The target is a bacterial serine acetyltransferase, an enzyme of cysteine biosynthesis. The site was a patch of loops with both nonpolar and charged side chains, and the binder was a 112-residue nanobody. Every structure and binding outcome here came from computation, not experiment.

Target sequence: MSTNLGFTIPRHVFGPGLSIAHWGSIVVHPDVRVGKNCRIHSAVNIGVFNEKCPIIGDNVYIAPGAKLFGGIIIGNNVTIGANAVVNKDVPSNVTVGGIPAKIISENNSSGLIVKGYERACRK

Starting nanobody: EVQLVESGGGLVQAGGSLRLSCVASGIKDRSYATAWYRQPPGNERDWVATIKKKMTLYADSVKGRFTVSRDNAKNTLYLQMNSLEPEDTATYYCWDSYYQIWGQGTLVTVSS

Backbone model:
């Protein structure tokens, strides 16, 4: 069963500063590695394909419904658009979208992520 | 049998440089990411740098000081470490994403 991961977000996948919009609808394979300050929304799947998992950099924004699969690298400061299907490497400092995802702008994620420091100051 | 063996660690004074090597044996497909991690004494293992083909990524703490590279003919991953600081003291590990394996590590000690 492809959804038999046992955990929505395993403890060792994400670096510090993770921001989660909604629990329970996010499925991440335990072999995925994600850097710091990731912001992730509902209905996101980050999983294995051909026994390989994504490696995701720092400050990545992952919009609702995005699907990331296989032995790909997602660079730093990337924005992944809603419902995008990402199956190829993504360079740093771009926005990708679509099915399959393609670079749609050179805008980075700086306006979309919540850094850990700023998050710690909220109630 | 697939193995990763790190070397090049040692004692170095602050401001100095070291070059770490990670020799991979039994690995023929180099299209997948490989990375360096480090574990400071008494702390968790921290990500340092990743390389896949031409794409490189670095942790903020090492940007501009460390350079990761790979020589596919020698099946060797390198980490060039410049401007070393005492905070860089750690056991450095290489990691292969395809086989999900770690090397045994090489100790780097940076003295002030």
């Amino acid at each position: 069963m492809s959804t038999n991961l046992g955990f929505t977000i395993p403890r060792h996948v994400f670096g510090p500063g993770l921001s989660i919009a909604h629990w329970g609808s996010i499925v991440v394979h335990p072999d995925v590695r994600v850097g710091k300050n990731c912001r992730i929304h509902s209905a996101v799947n980050i999983g294995v394909f051909n026994e390989k998992c994504p490696i995701i950099g720092d400050n990545v924004y992952i919009a609702p419904g995005a699907k990331l699969f296989g032995g790909i690298i997602i660079g730093n400061n990337v924005t992944i658009g809603a419902n995008a299907v990402v199956n190829k490497d993504v360079p740093s400092n771009v926005t990708v979208g679509g099915i399959p995802a393609k670079i749609i702008s050179e805008n980075n994620s700086s306006g979309l992520i919540v850094k850990g420091y700023e998050r710690a100051c909220r109630k | 049998e697939v193995q990763l063996v790190e070397s090049g660690g040692g004692l170095v004074q602050a401001g100095g440089s070291l070059r770490l090597s990670c020799v991979a044996s039994g690995i023929k497909d180099r299209s997948y990411a490989t990375a360096w991690y480090r574990q400071p004494p008494g702390n968790e293992r921290d990500w340092v740098a990743t390389i896949k083909k031409k794409m490189t990524l670095y942790a903020d703490s090492v940007k501009g000081r460390f350079t990761v590279s790979r020589d596919n003919a020698k099946n060797t991953l390198y980490l060039q470490m410049n401007s070393l600081e005492p905070e860089d003291t750690a056991t450095y590990y290489c990691w292969d994403s395809y086989y999900q394996i770690w090397g045994q590590g090489t100790l780097v000690t940076v003295s002030s």

Numbering is sequential along each chain, not an antibody scheme. Both chains have a K52, so watch which one is meant. Swaps are always in the binder, and each variant was built on and compared with the baseline, the best design up to that point.

The first variant, K54D in CDR2, had lower predicted affinity. Binder K54 had made no steady contact with the target, yet with aspartate there the complex could not be modelled reliably. The contacts don't explain this, though the charge reversal may have mattered at a distance.

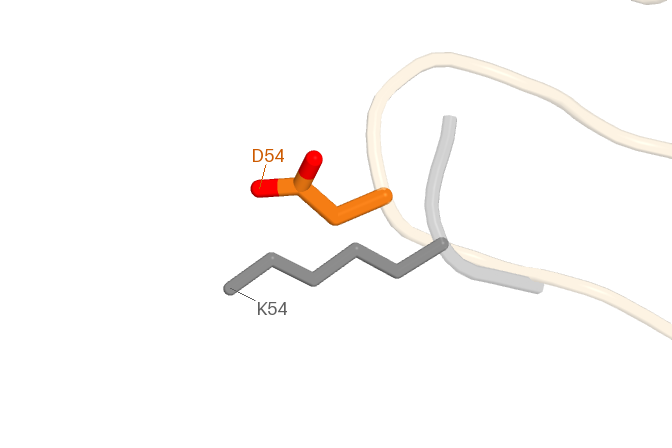
K54D, with the old side chain in gray and the new one in orange; target residues are blue in these close-ups, but none is near enough to appear here. Each close-up shows one of several predicted models, with close polar atoms joined by dashes; only those that persist from model to model count as bonds in the text.

Q100K in CDR3 left predicted affinity about the same. The glutamine had rested against target D31. Lysine kept that contact and added a salt bridge to D31 and a hydrogen bond to the backbone of target E51. Exposed polar contacts compete with water, which may be why these brought no net gain, and the baseline stayed as it was.

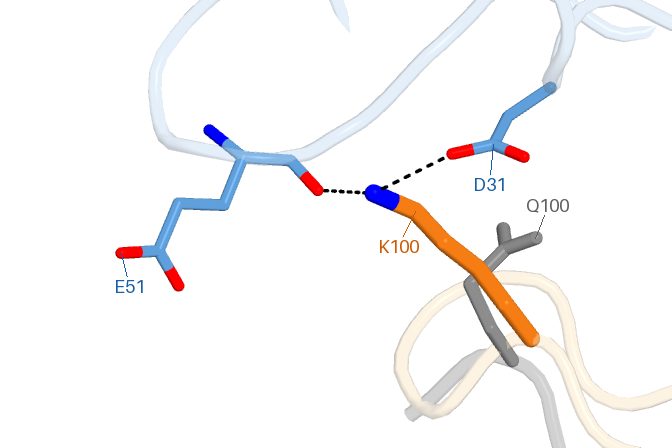
Q100K with target D31 and E51.

K52R in CDR2 was predicted to destabilize the complex. Binder K52 had hydrogen-bonded to the backbone of target G71, lain against I73 and formed a salt bridge with D89. With arginine, no dependable binding mode emerged. Positive charge alone was apparently not enough, and the broad guanidinium group may not fit where lysine's compact tip does.

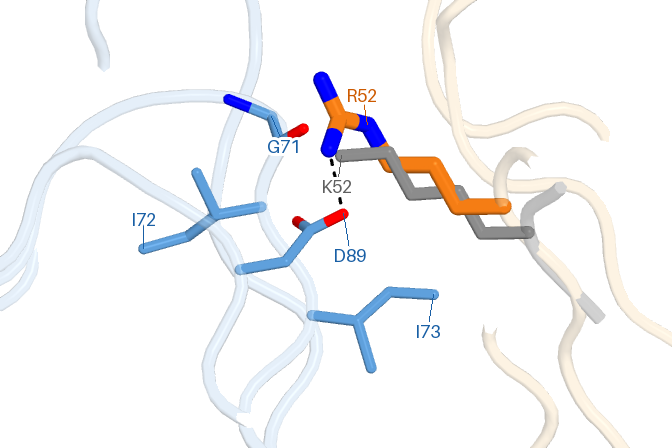
K52R with target G71, I72, I73 and D89.

Y32G in CDR1 underperformed in silico. The tyrosine had leaned on target K52, and without it the nanobody's placement became uncertain. Glycine removes a contact surface and loosens the backbone, and either could have hurt in this background.

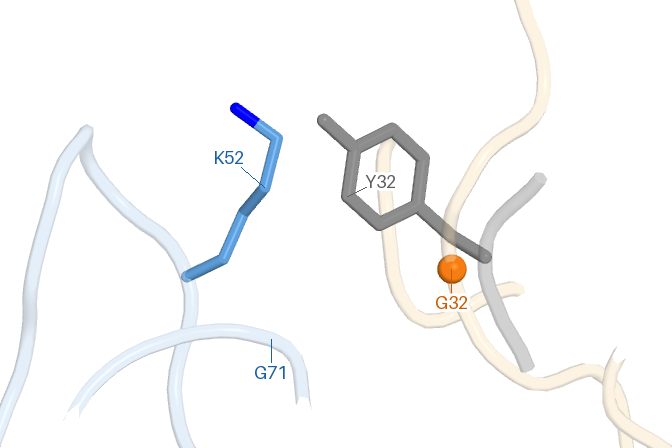
Y32G, overlaid on the baseline pose, with target K52 and G71.

With T34S, K52R and Y98E together, predicted affinity decreased. Binder T34 had no steady target contact and Y98 had rested on target K52, but the new model was too uncertain to read. K52R had already been unfavorable alone, so this says little about the other two swaps.

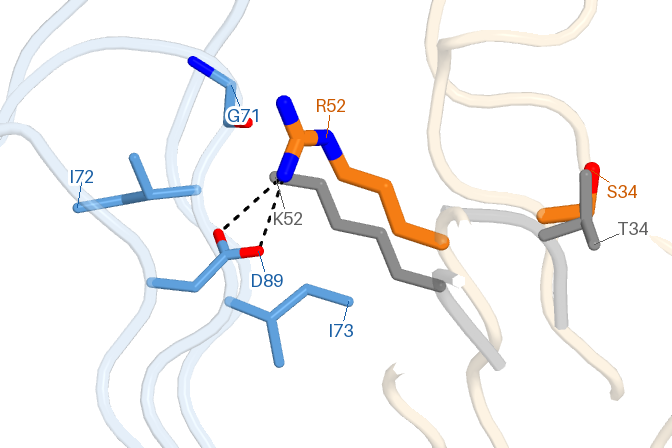
K52R and T34S with target G71, I72, I73 and D89.

K52T was computed to be unfavorable, and it yielded no trustworthy model of the complex. Threonine is short and uncharged, so it presumably could not replace the lysine's links to target G71 and D89. Together with the arginine result, this suggests that the position needs a particular reach and shape.

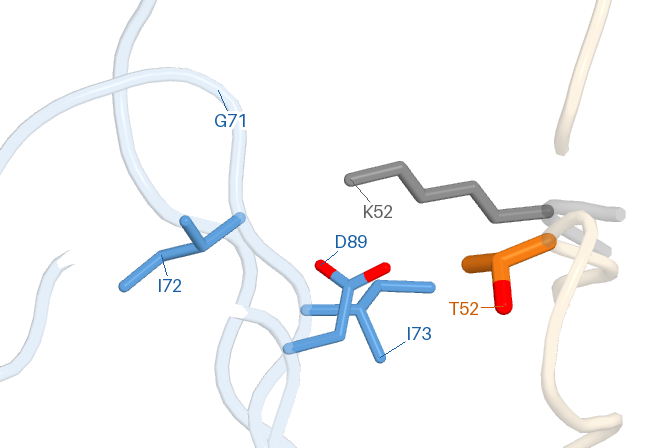
K52T, overlaid on the baseline pose, with target G71, I72, I73 and D89.

For the combination of Y32G, S97Q and Y98S, predicted affinity was higher. In CDR3, S97 had only grazed target I55, whereas Q97 lay against target K52 and I55 and hydrogen-bonded to the backbone of C53. Both tyrosines gave up most of their contact with target K52, which now formed a salt bridge with binder D29.

Removing two rings may have made room for the glutamine and the new charge pair. No swap can be credited separately, but notice that Y32G, unfavorable alone, was acceptable in this company. All three were carried into the new baseline.

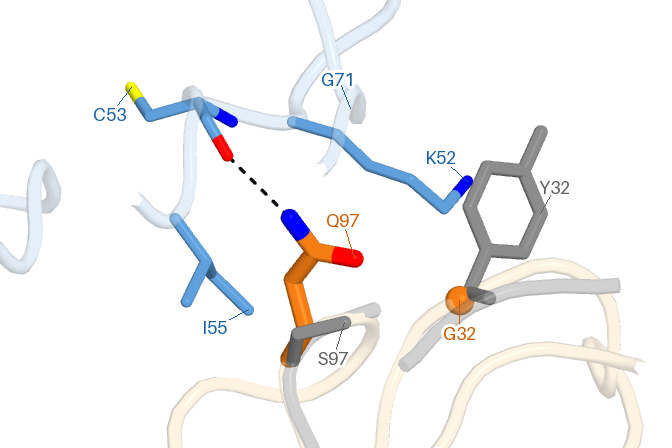
S97Q and Y32G with target K52, C53, I55 and G71.

Predicted affinity increased with Q100S. Serine kept the glutamine's contact with target D31 and added a hydrogen bond to it. Elsewhere, binder D46 formed a salt bridge with target K36, binder W47 and Q97 reached target N76 and G71 respectively, and binder D60 no longer sat close to the like-charged target D58. A shorter side chain may have let the whole face settle better, which could explain why serine helped where lysine had not. S100 joined the baseline.

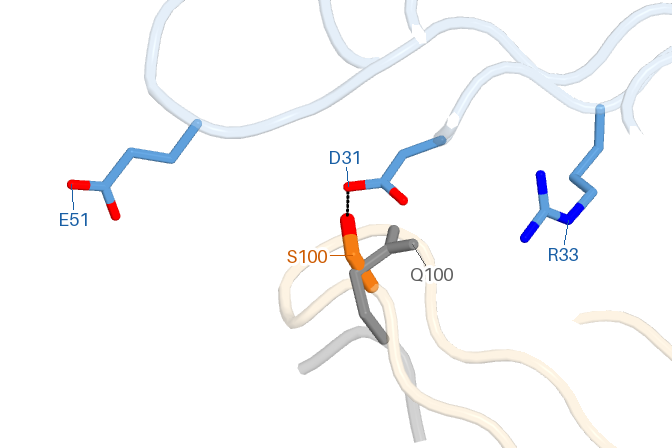
Q100S with target D31, R33 and E51.

A33R in CDR1 lowered predicted affinity. The alanine had only brushed target I55 and I73. Arginine pressed against both, as well as G71, and hydrogen-bonded to the backbones of C53 and I72. However, the nanobody shifted, and although binder D46 found a new partner in target R33, the salt bridges from binder D29 to target K52 and binder D46 to target K36 were lost. The local gains probably came at the expense of the overall fit.

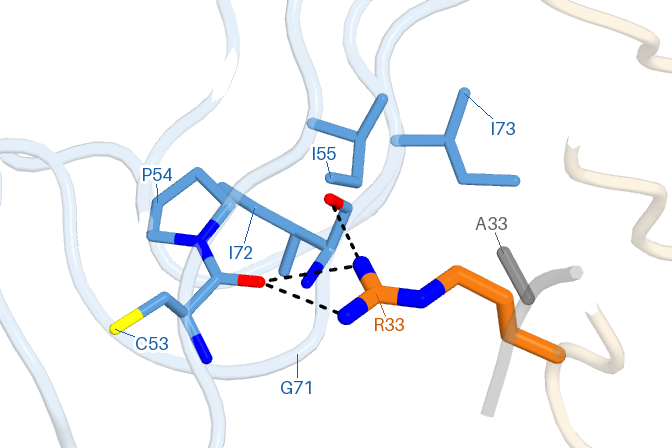
A33R with target C53, P54, I55, G71, I72 and I73.

K52L, Y58W and S98D together were predicted to destabilize the complex strongly. Leucine touched target I72 and I73 but lost the lysine's hydrogen bond to G71 and salt bridge to D89. Binder W58 kept the backbone hydrogen bond to target N76, which needs no particular side chain, while D98 lost the serine's faint contact with target E51 and K52. Losing the lysine is a plausible cause, given the earlier swaps there, but it was not isolated.

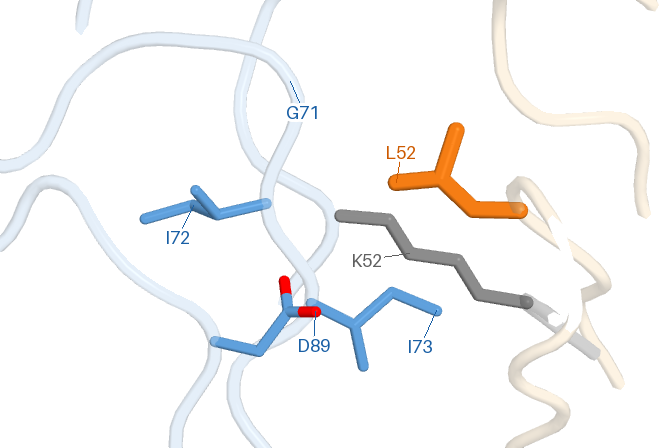
K52L with target G71, I72, I73 and D89.

M55R in CDR2 gave much higher predicted affinity. Methionine had simply rested on target I73. Arginine preserved that contact and added a salt bridge to D89, and binder S31 gained a hydrogen bond to target K52. Arginine likely suits this spot because its aliphatic stem can cover the isoleucine while its tip reaches the neighboring acid. R55 was kept, so the baseline now had two positive side chains on target D89.

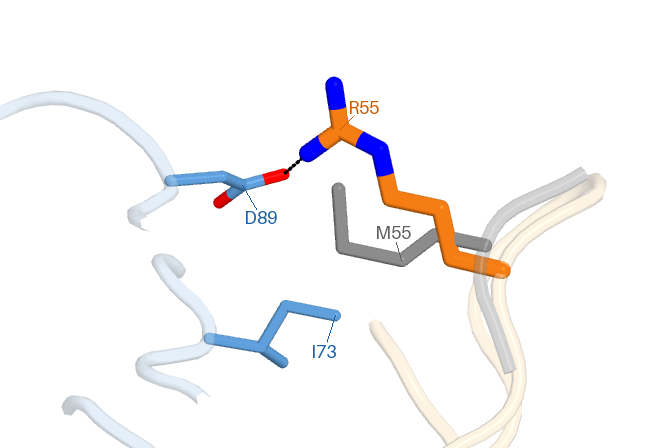
M55R with target I73 and D89.

The variant carrying D29T, T50D and S100D underperformed by a wide margin in silico, with no convincing docked arrangement. Each swap had a possible cost. D29T removed the salt-bridge partner of target K52, T50D put a charge beside the nonpolar target I55 and I73, and S100D replaced a hydrogen bond to target D31 with acid facing acid. Their shares cannot be separated.

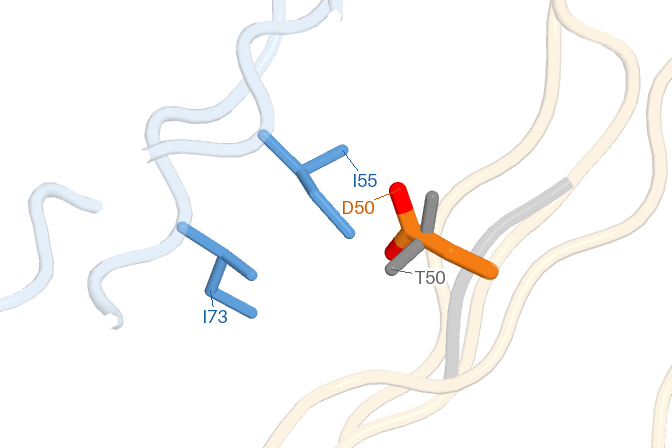
T50D, overlaid on the baseline pose, with target I55 and I73.

Predicted affinity dropped sharply with S31Y, G32Y and A33F, all in CDR1. F33 lay against target K52, I55 and G71, but neither tyrosine found a steady contact. Target K52 lost both its hydrogen bond to binder S31 and its salt bridge to binder D29. Three rings may have been too much bulk for this stretch, though no single one can be blamed.

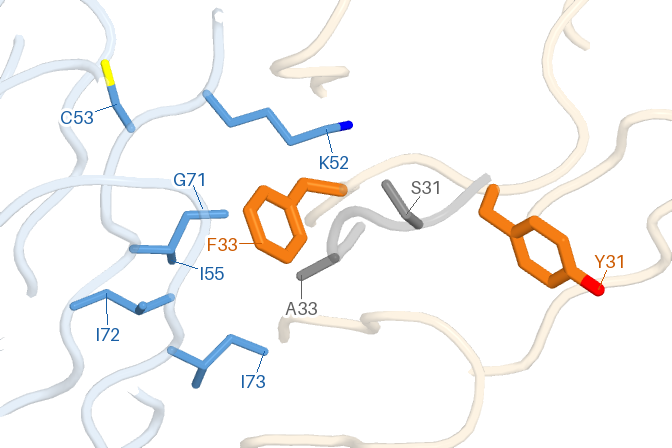
A33F and S31Y with target K52, C53, I55, G71, I72 and I73.

R30N in CDR1 was computed to be roughly neutral. Neither side chain made steady contact with the target. The hydrogen bond from binder S31 to target K52 disappeared, which suggests that it contributed little. The baseline kept R30.

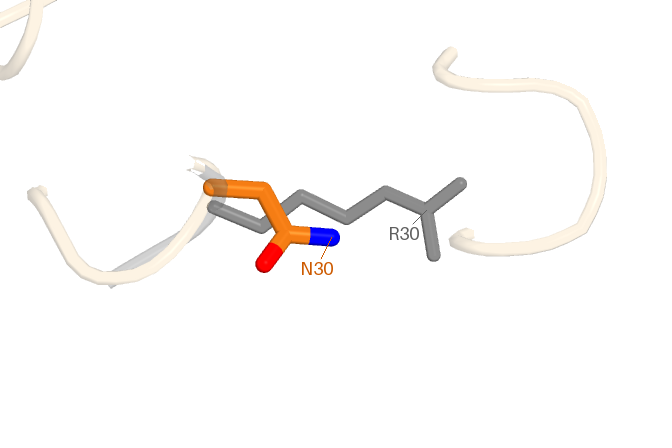
R30N, with no target residue close enough to be drawn.

A33M was computed to be strongly unfavorable. Where alanine had lightly touched target I55 and I73, methionine left the binding mode unresolved. A nonpolar side chain might seem a good match for two isoleucines, but every larger residue tried here, alone or in combination, came with lower predicted affinity. Limited room is the simplest inference.

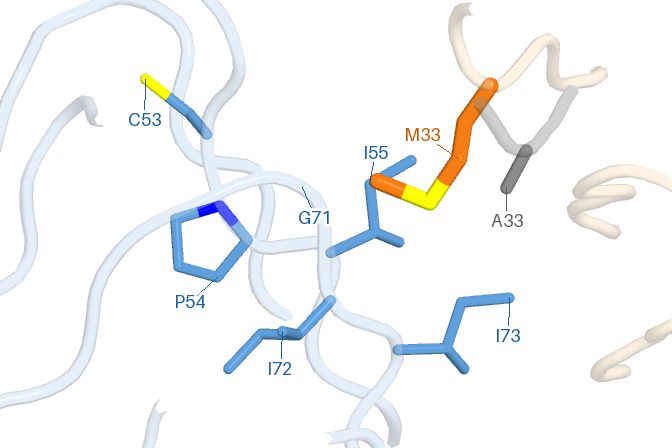
A33M with target C53, P54, I55, G71, I72 and I73.

S98Y, which restored the starting residue in CDR3, made predicted affinity much lower. Serine had only skimmed target E51 and K52, and with tyrosine the nanobody could not be placed with confidence. The ring had been accommodated in the starting design, so it may have become incompatible with the later arrangement around binder Q97 and D29.

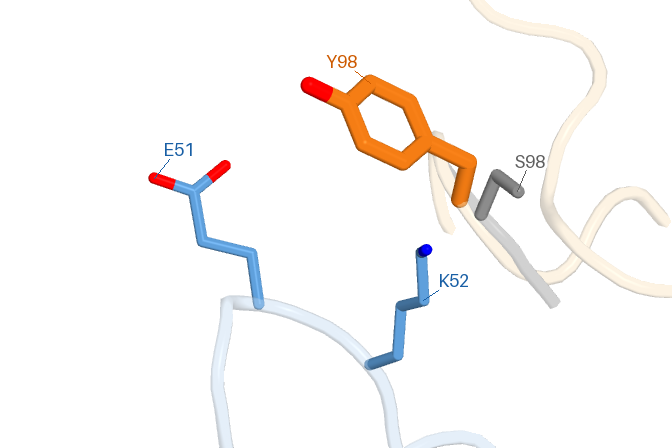
S98Y with target E51 and K52.

S98R was predicted to destabilize the complex considerably. Arginine made firmer contact with target K52 than serine had, but this brought two positive charges together, and binder S31 lost its hydrogen bond to that lysine. Repulsion probably contributed. Since neutral tyrosine also fared poorly, size may be the shared problem.

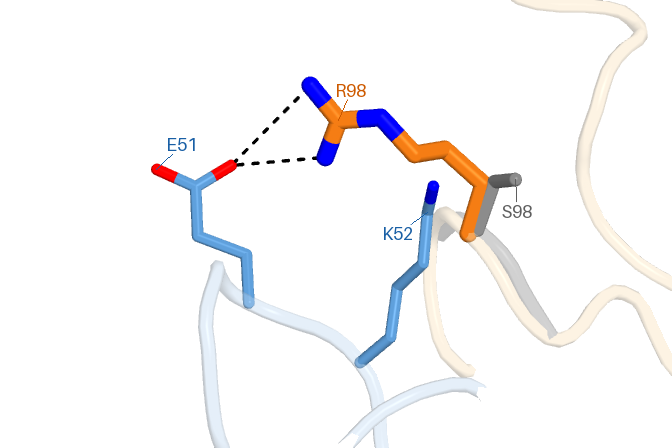
S98R with target E51 and K52.

With L57G in CDR2, predicted affinity decreased steeply. Leucine had sat against target G75, whereas glycine made no steady contact. Binder A33 and T50 moved onto target I73, and binder K52 lost some of its close contact with D89. Either the missing side chain or a more flexible backbone could have been responsible.

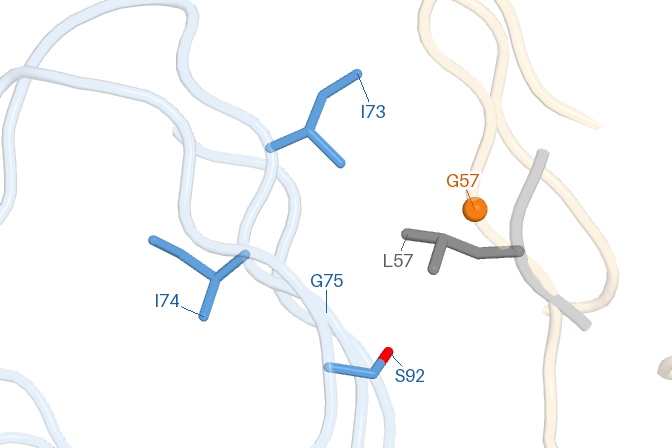
L57G with target I73, I74, G75 and S92.

L57A left predicted affinity essentially unchanged. Alanine only grazed target G75 and S92, while binder T50 gained contact with target I55 and I73 and binder D46 lost contact with target P16 and K36. Leucine's full bulk therefore seemed dispensable, and the glycine result more likely reflected flexibility or the loss of that last methyl group. The baseline retained L57.

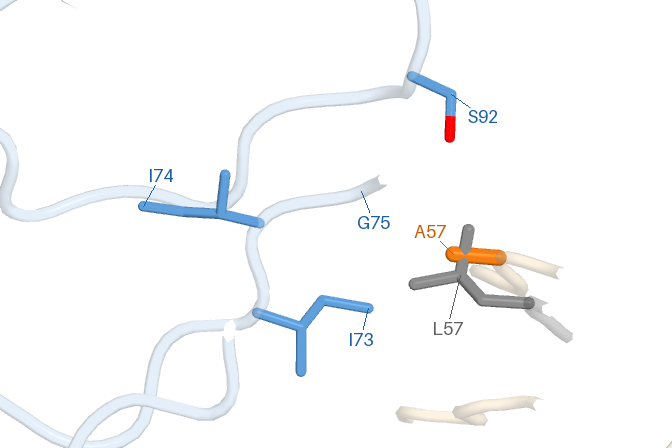
L57A with target I73, I74, G75 and S92.

The best design overall carried Y32G, M55R, S97Q, Y98S and Q100S. Its predicted affinity was far higher than that of the starting nanobody, although its modelled interface was only moderately confident.

Final nanobody: EVQLVESGGGLVQAGGSLRLSCVASGIKDRSGATAWYRQPPGNERDWVATIKKKRTLYADSVKGRFTVSRDNAKNTLYLQMNSLEPEDTATYYCWDQSYSIWGQGTLVTVSS

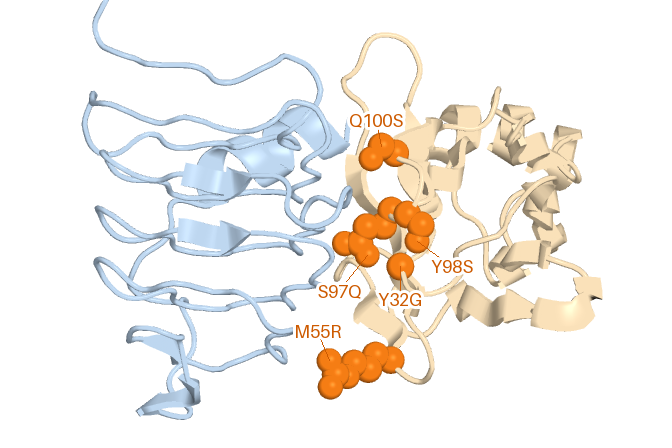
The final complex, with the target in pale blue, the binder in pale orange and the side chains that differ from the start as orange spheres.

For this target, the predictions favor two long, positive binder side chains at target I73 and D89: lysine specifically at 52, where it also bonded to the G71 backbone, and arginine at 55. In CDR3 they favor serine at 100 beside target D31. They also favor glutamine at 97 reaching the backbone of target C53 and I72, though it arrived together with G32 and S98. Binder D29 paired with target K52, and the untested binder residues Y37, D46, W47, W95 and W102 supplied much of the remaining contact.

The predictions also favor keeping binder positions 33 and 98 small, with either leucine or alanine at 57. They argue against replacing binder K52, putting glycine at 57 or aspartate at 54, and crowding target K52 with bulky or positive side chains. On weaker evidence from a combined variant, they also discourage acids facing target D31 or the I55 and I73 patch.